The site on this bacterial antirestriction protein posed a problem of mixed chemistry. Its largely helical surface set aromatic and aliphatic side chains among serines and charged groups, so a binder had to cover greasy patches without stranding polar atoms away from water or a hydrogen-bond partner.

Target sequence: MFTLQEQESTVIKTNLVNSRGRSTFWRFYFGTVPDWQRIEGDIFNMMAKLCNRYQGAFWEFSMLSNGGAFIWPDMLETSLHMFNPHNGNEAELSPEAAGIAVCLLVYSIWSFKTESSVLVEYFYQLRDYAMQHPEQAQIFRLID

Starting minibinder, 77 residues: MDLSGFPEEERSIVRRIIETLERRHGFLSPEDIEKILKFLKKLAVVFRKHSKKGDPGFSRFFVRQIVILIEEVFFSN

The predicted pose of the binder on its target:
Amino acid sequence: MFTLQEQESTVIKTNLVNSRGRSTFWRFYFGTVPDWQRIEGDIFNMMAKLCNRYQGAFWEFSMLSNGGAFIWPDMLETSLHMFNPHNGNEAELSPEAAGIAVCLLVYSIWSFKTESSVLVEYFYQLRDYAMQHPEQAQIFRLID
Amino acid sequence: MDLSGFPEEERSIVRRIIETLERRHGFLSPEDIEKILKFLKKLAVVFRKHSKKGDPGFSRFFVRQIVILIEEVFFSN
């Protein structure tokens, strides 16, 4: 009888940045990116563009066990209606998944705008997390 | 359109970007195309990094992201 060796798939875990870590988060992950202090505002603006009901929120900062990072709006809704005007696609996303989608869009644009290889790395680290996410189909529909 | 300034492996993506812009904005003058191509040459290093790491299935995504950036630079206001 031939037994297949079961390979452990790499599960990417998230950890929230605590209140102390929030003050250093942006410089720690993005400090080498030109104009990095504007990234957060562009993420907020992208969220507002994709979600008509978004009117601001407290944002959680998440670290990924593969070295990546992203942020997402701490909203009470379990599902947000999202619409991407650039591709015409709609999606229903949790607040965390909306953050993933928004950060994927912003990281990719900023990687080209700033020519920053670190943003290329963060994009793929976040994409890998999105690939294992229960909402992956909706995330990738929205950004497609 | 003269794409000889780009490595052969990049020409199909560059063509798709220009075609997407024409579809969205109509006729692009030769002067507009020249400016856009010059801008795309500046982006080539990052594009190659994405291509090395990326899945071929992401080419549509990257075309759109680059188009969005071009629109912000050249078509905004």
């Amino acid at each position: 009888m031939f037994t297949l060796q079961e390979q452990e798939s790499t599960v990417i875990k998230t950890n929230l940045v605590n209140s102390r870590g929030r003050s250093t988060f942006w410089r720690f992950y993005f400090g080498t990116v030109p104009d990095w202090q504007r990234i957060e505002g562009d993420i907020f603006n992208m969220m507002a563009k994709l979600c008509n009901r978004y009117q601001g929120a407290f944002w959680e900062f998440s670290m990924l066990s593969n070295g990546g990072a992203f942020i997402w709006p701490d909203m009470l809704e379990t599902s947000l209606h999202m619409f991407n005007p650039h591709n015409g696609n709609e999606a229903e996303l949790s607040p965390e998944a909306a953050g993933i989608a928004v950060c994927l869009l912003v990281y990719s644009i900023w990687s080209f705008k700033t020519e920053s290889s670190v943003l290329v790395e963060y994009f793929y680290q976040l994409r890998d997390y999105a690939m294992q996410h229960p909402e992956q189909a909706q995330i990738f529909r929205l950004i497609d | 359109m003269d794409l000889s300034g780009f490595p052969e492996e990049e020409r199909s993506i560059v063509r798709r970007i220009i075609e997407t812009l024409e579809r969205r904005h109509g006729f692009l003058s030769p002067e507009d195309i020249e400016k856009i191509l010059k801008f795309l040459k500046k982006l080539a290093v990052v594009f190659r990094k994405h291509s090395k790491k990326g899945d071929p299935g992401f080419s549509r995504f990257f075309v759109r992201q680059i188009v969005i950036l071009i629109e912000e630079v050249f078509f905004s206001n």

All structures and effects on binding described here were computed, and none was measured. In the starting model, the binder's second and third helices lay against the target around its Phe112, Phe123 and Tyr124. Each round applied swaps to the best design so far, the incumbent, and was judged against it.

## Round 1: position 68

Swapping Ile68 to Thr was predicted to be damaging. The isoleucine, on helix 3, had rested against target His86, and the variant could not be placed reliably. A smaller, more polar side chain may have covered that ring less well.

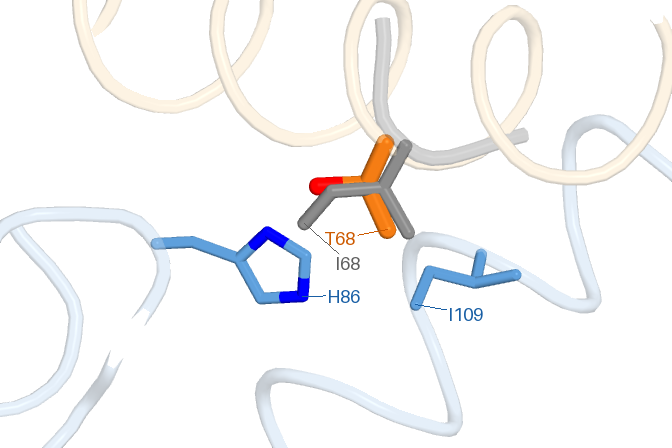
Ile68 to Thr near target His86 and Ile109, with the old side chain gray, the new one orange and target residues blue. Dashes in these pictures mark polar contacts in a single prediction; only those that persist from model to model count as bonds in the text.

## Round 2: position 53

Lys53 to Trp, on helix 2, was predicted to be damaging. The lysine had lain along target Val120 and Tyr124 and formed a salt bridge with Glu121. No dependable complex emerged for tryptophan, whose bulk or lack of charge may have been responsible.

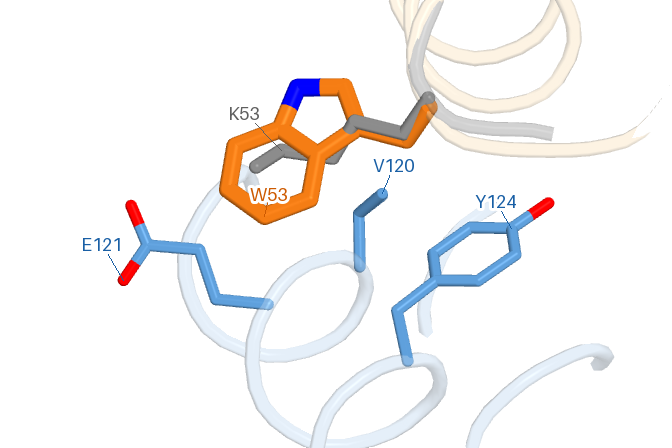
Lys53 to Trp beside target Val120, Glu121 and Tyr124.

## Round 3: positions 46, 49 and 60

Together, Val46 to Arg, Lys49 to Met and Arg60 to Tyr were predicted to be severely damaging. On helix 2, Val46 had touched target Ser111, Phe112 and Glu115, and Lys49 had met Ser117 and Val120. Arg60, on helix 3, had only grazed target Asp144. The variant's placement was uncertain, and no single swap could be blamed.

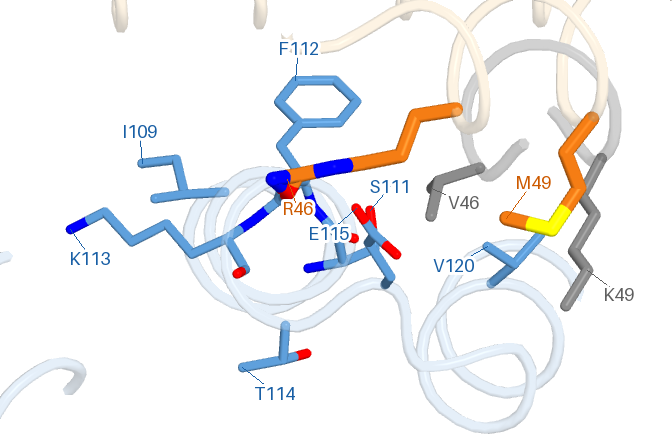
Val46 to Arg and Lys49 to Met, with target residues including Phe112, Glu115 and Val120.

## Round 4: position 42

Lys42 to Arg was predicted to be advantageous and was carried forward. The helix 2 lysine had scarcely reached target Glu115, whereas arginine lay against it and formed a salt bridge. Its longer reach and broad guanidinium group probably suited that carboxylate.

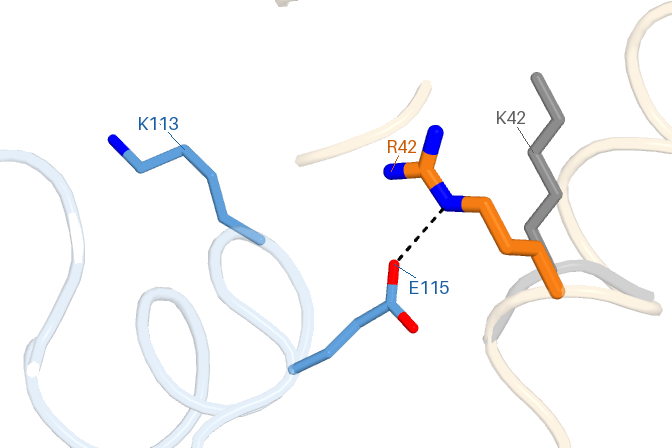
Lys42 to Arg near target Lys113 and Glu115.

## Round 5: positions 46, 54 and 69

The combination of Val46 to Leu, Gly54 to Tyr and Leu69 to Asp was predicted to be severely damaging, and it gave no trustworthy complex. Val46 had bordered target Phe112, loop residue Gly54 had brushed target Tyr124, and Leu69 on helix 3 had covered target Phe112 and Lys113. A carboxylate against an aromatic ring was one plausible cost, but the swaps were not separated.

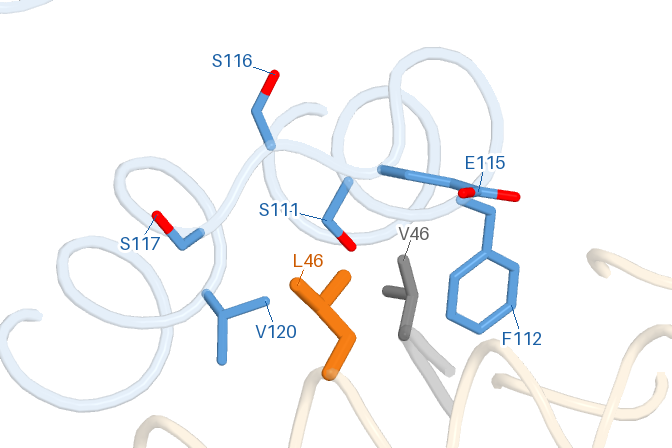
Val46 to Leu among target residues including Ser111, Phe112 and Glu115.

## Round 6: positions 43, 47 and 62

Leu43 to Gln, Phe47 to Val and Phe62 to Leu were predicted to be tolerated as a set, with essentially no change, so the incumbent stayed. Positions 43 and 47 on helix 2 and 62 on helix 3 touched target Phe112 both before and after. Binder Lys49 gained a salt bridge with target Glu121, without net benefit.

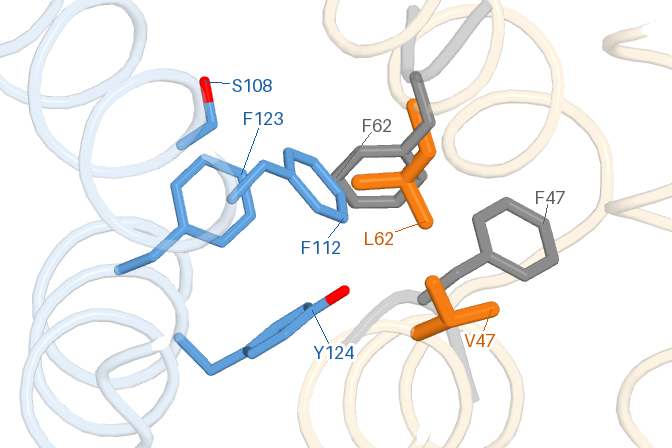
Phe62 to Leu and Phe47 to Val, with target Ser108, Phe112, Phe123 and Tyr124.

## Round 7: position 62

Alone, Phe62 to Leu was predicted to be strongly advantageous, and it entered the incumbent. Either side chain contacted target Phe112, and binder Lys53 now also leaned on target Glu121, which hardly explained so large a gain. Leucine may have fitted more easily among the aromatic rings. By inference, the other two swaps in round 6 had jointly cancelled this benefit.

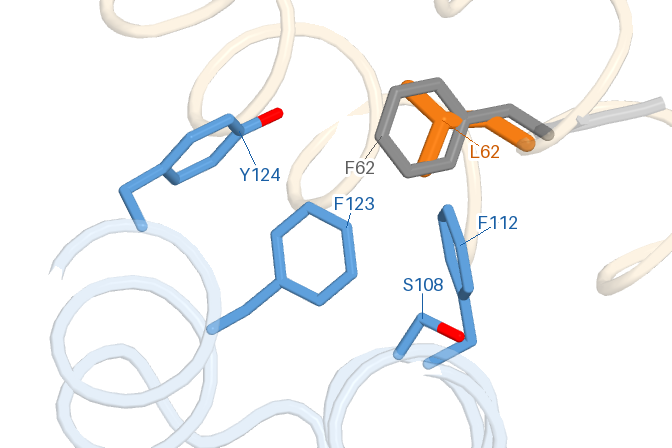
Phe62 to Leu amid target Ser108, Phe112, Phe123 and Tyr124.

## Round 8: positions 54, 66 and 72

A variant with Gly54 to Phe, Ile66 to Leu and Glu72 to Gln was predicted to be damaging. Position 54 still only skimmed target Tyr124. On helix 3, position 66 stayed against target Phe112, and position 72 had no lasting partner in either form. Binder Leu43 gained contact with target Glu115 while Lys53 lost its packing against Glu121, but nothing singled out one swap.

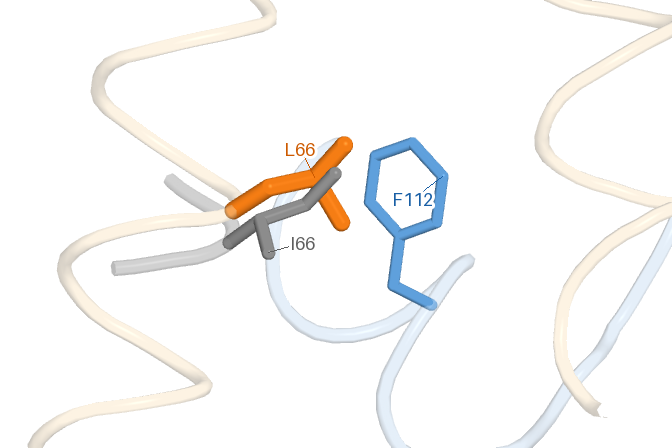
Ile66 to Leu beside target Phe112.

## Round 9: position 47

Changing Phe47 to Asn was predicted to be severely damaging. The binder's ring had met target Phe112, and the variant found no convincing position on the target. A small polar amide was probably a poor substitute in this hydrophobic cluster, where nonpolar valine had been tolerated alongside other swaps.

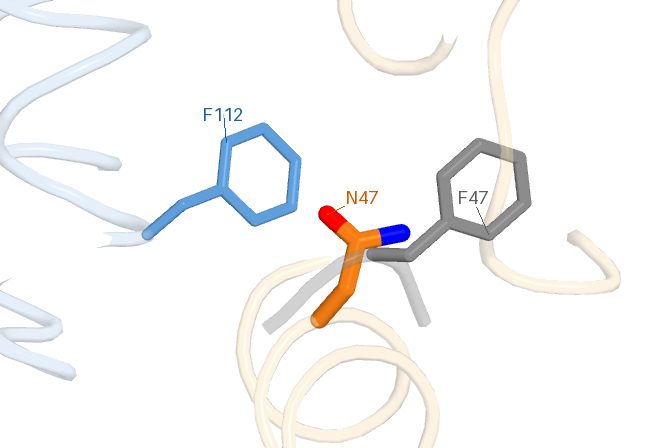
Phe47 to Asn near target Phe112, with the variant overlaid on the earlier design's pose.

## Round 10: position 50

His50 to Met was predicted to be severely damaging. The helix 2 histidine had nestled among target Phe112, Val120, Phe123 and Tyr124 while hydrogen-bonding to Ser111 and Tyr124. Methionine kept much of the packing and the backbone bond to Tyr124 but lost the side-chain hydrogen bonds, the likely cost. A new salt bridge from binder Asp55 to target Arg127 did not compensate.

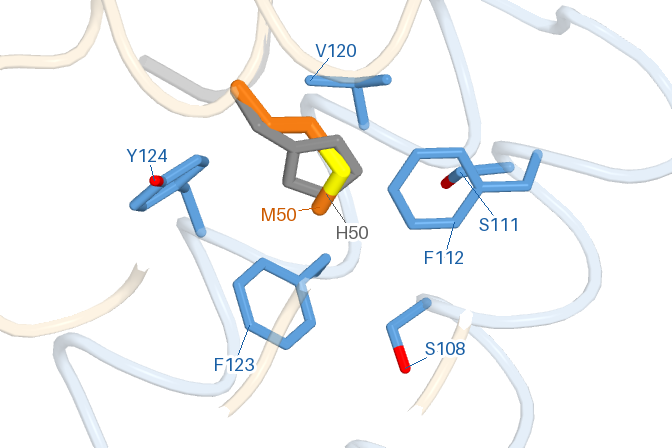
His50 to Met among target residues including Ser111, Phe112 and Tyr124.

## Round 11: positions 43, 46 and 53

Leu43 to Ala, Val46 to Ile and Lys53 to Arg were together predicted to be advantageous, and all were kept. Ala43 largely withdrew from target Phe112, Ile46 retained valine's contacts with target Ser111, Phe112 and Glu115, and Arg53 preserved the salt bridge to target Glu121. Isoleucine may have filled its space better, but the credit belonged to the group.

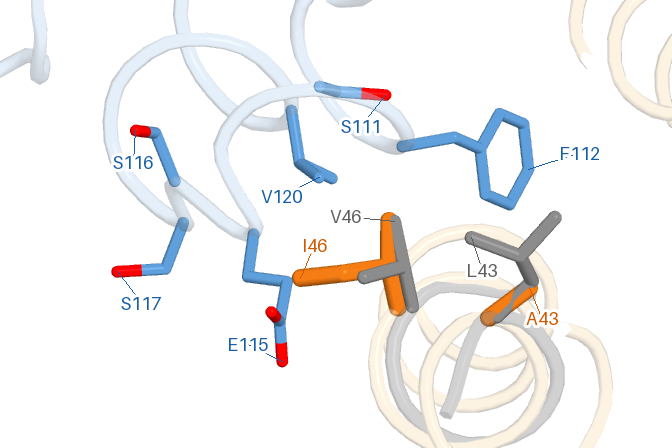
Val46 to Ile and Leu43 to Ala, with target residues including Ser111, Phe112 and Glu115.

## Round 12: positions 50, 54 and 66

Combining His50 to Met, Gly54 to Phe and Ile66 to Leu was predicted to be severely damaging. Met50 lacked the side-chain hydrogen bonds to target Ser111 and Tyr124, Phe54 had no stable partner, and Leu66 remained against target Phe112. Binder Arg53 also lost its bridge to target Glu121 and approached Arg127, possibly adding charge repulsion.

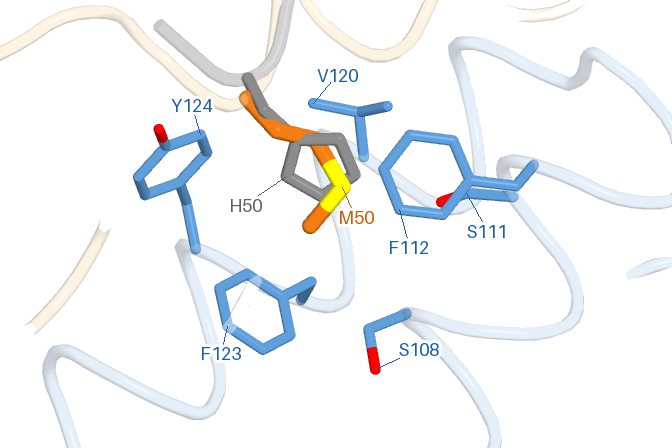
His50 to Met, with target residues including Ser108, Ser111 and Tyr124.

## Round 13: position 54

By itself, Gly54 to Phe was predicted to be severely damaging. Both residues made only glancing contact with target Tyr124, so the contacts offered no explanation. The loop may have needed glycine's small size or backbone freedom, consistent with the setbacks in every round that put a ring there.

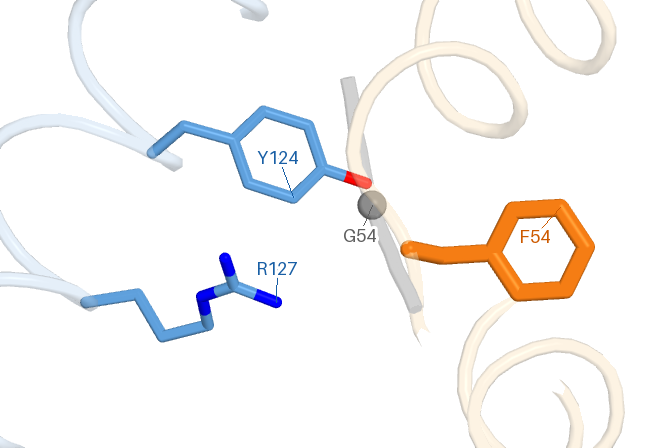
Gly54 to Phe near target Tyr124 and Arg127.

## Round 14: position 47

On the updated incumbent, Phe47 to Asn was again predicted to be severely damaging. With the ring that met target Phe112 removed, the complex could not be modelled reliably, which reinforced the case for a nonpolar residue here.

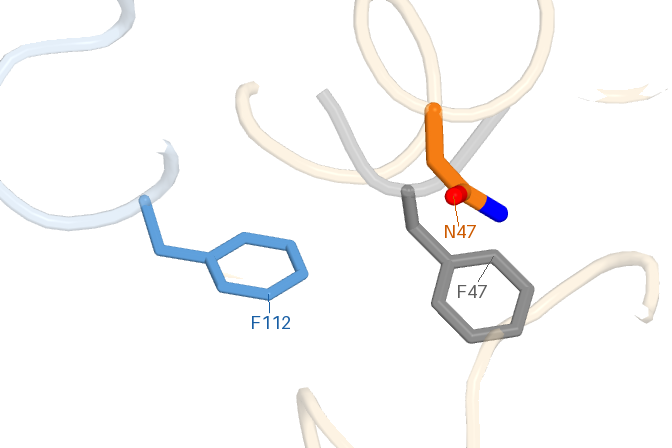
Phe47 to Asn beside target Phe112, with the variant superimposed on the earlier design's pose.

## Round 15: position 65

Shortening Gln65 to Asn was predicted to be damaging. This helix 3 amide still hydrogen-bonded to target Ser108 and touched Ile109, but its bond to the backbone of Leu105 was gone. Asparagine, one methylene shorter, apparently could not reach.

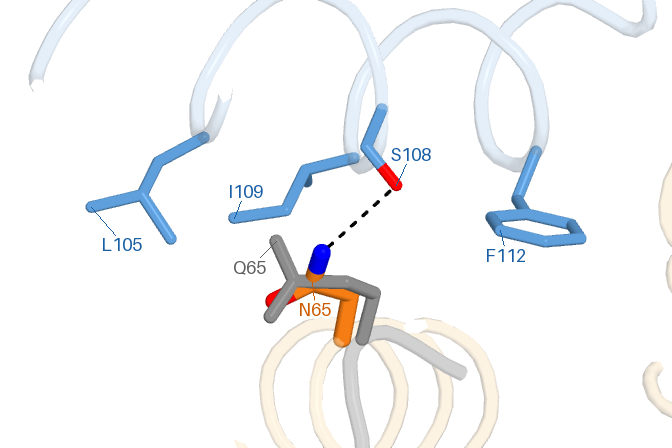
Gln65 to Asn with target Leu105, Ser108, Ile109 and Phe112.

## Round 16: position 49

The charge reversal Lys49 to Glu was predicted to be tolerated, making no clear difference, and was not kept. Glutamate maintained contact with target Val120 and added a hydrogen bond to Ser117. That bond may have been worth little more than the bonds to water it replaced.

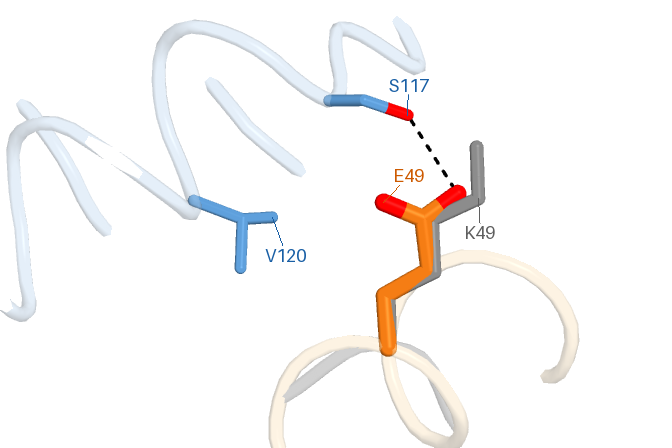
Lys49 to Glu beside target Ser117 and Val120.

## Round 17: position 50

Retried alone on this incumbent, His50 to Met was predicted to be damaging. Methionine touched target Phe112, Val120, Phe123 and Tyr124 as histidine had, and binder Asp55 gained a bridge to target Arg127, though Phe61 lost contact with target Leu105. The side-chain hydrogen bonds were again absent, suggesting that packing could not replace them.

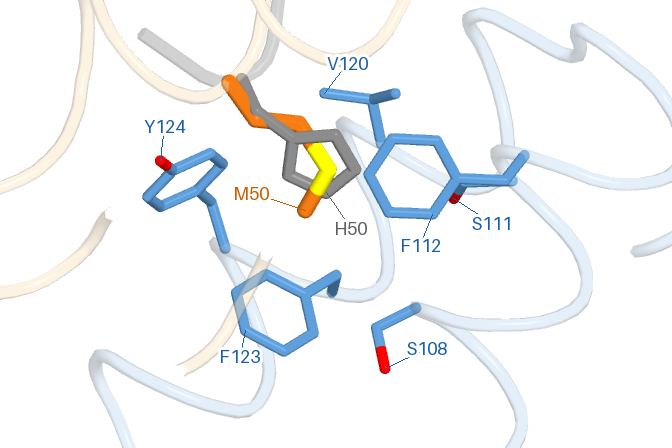
His50 to Met amid target residues including Ser111, Phe123 and Tyr124.

## The resulting design

The best design was the incumbent from round 11, carrying Lys42 to Arg, Leu43 to Ala, Val46 to Ile, Lys53 to Arg and Phe62 to Leu. Together these were predicted to be strongly advantageous over the start, and the interface was modelled with confidence.

Final sequence: MDLSGFPEEERSIVRRIIETLERRHGFLSPEDIEKILKFLKRAAVIFRKHSKRGDPGFSRFLVRQIVILIEEVFFSN

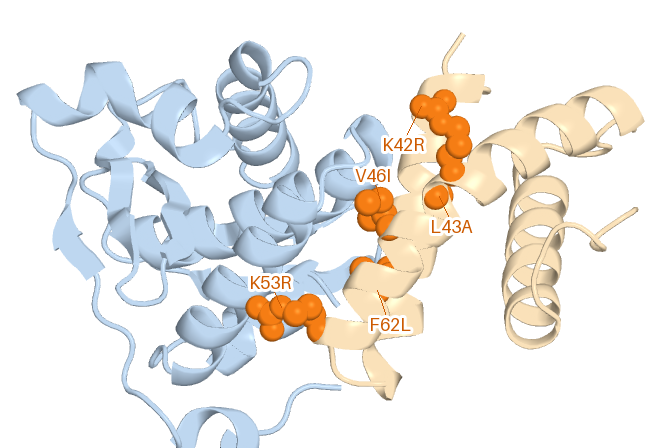
The whole final complex, with the target pale blue, the binder pale orange and side chains that differ from the start as orange spheres.

The predictions favored a nonpolar collar around target Phe112, built from binder Ile46, Phe47, Leu62, Ile66 and Leu69, with leucine much preferred to phenylalanine at 62. Binder Phe58 and Phe61 covered target Phe123 but were never varied, and Ile68 covered target His86. Among polar groups, the models preferred binder His50 for bonding to target Ser111 and Tyr124, and Gln65 for spanning target Ser108 and the Leu105 backbone. Arginine at 42 and a positive charge at 53 suited target Glu115 and Glu121, respectively, while position 49 accepted either charge.

The predictions argued against small polar residues at binder positions 47 and 68, aromatic rings at 53 and 54, a shorter amide at 65, and giving up the hydrogen bonds of His50 for hydrophobic packing alone.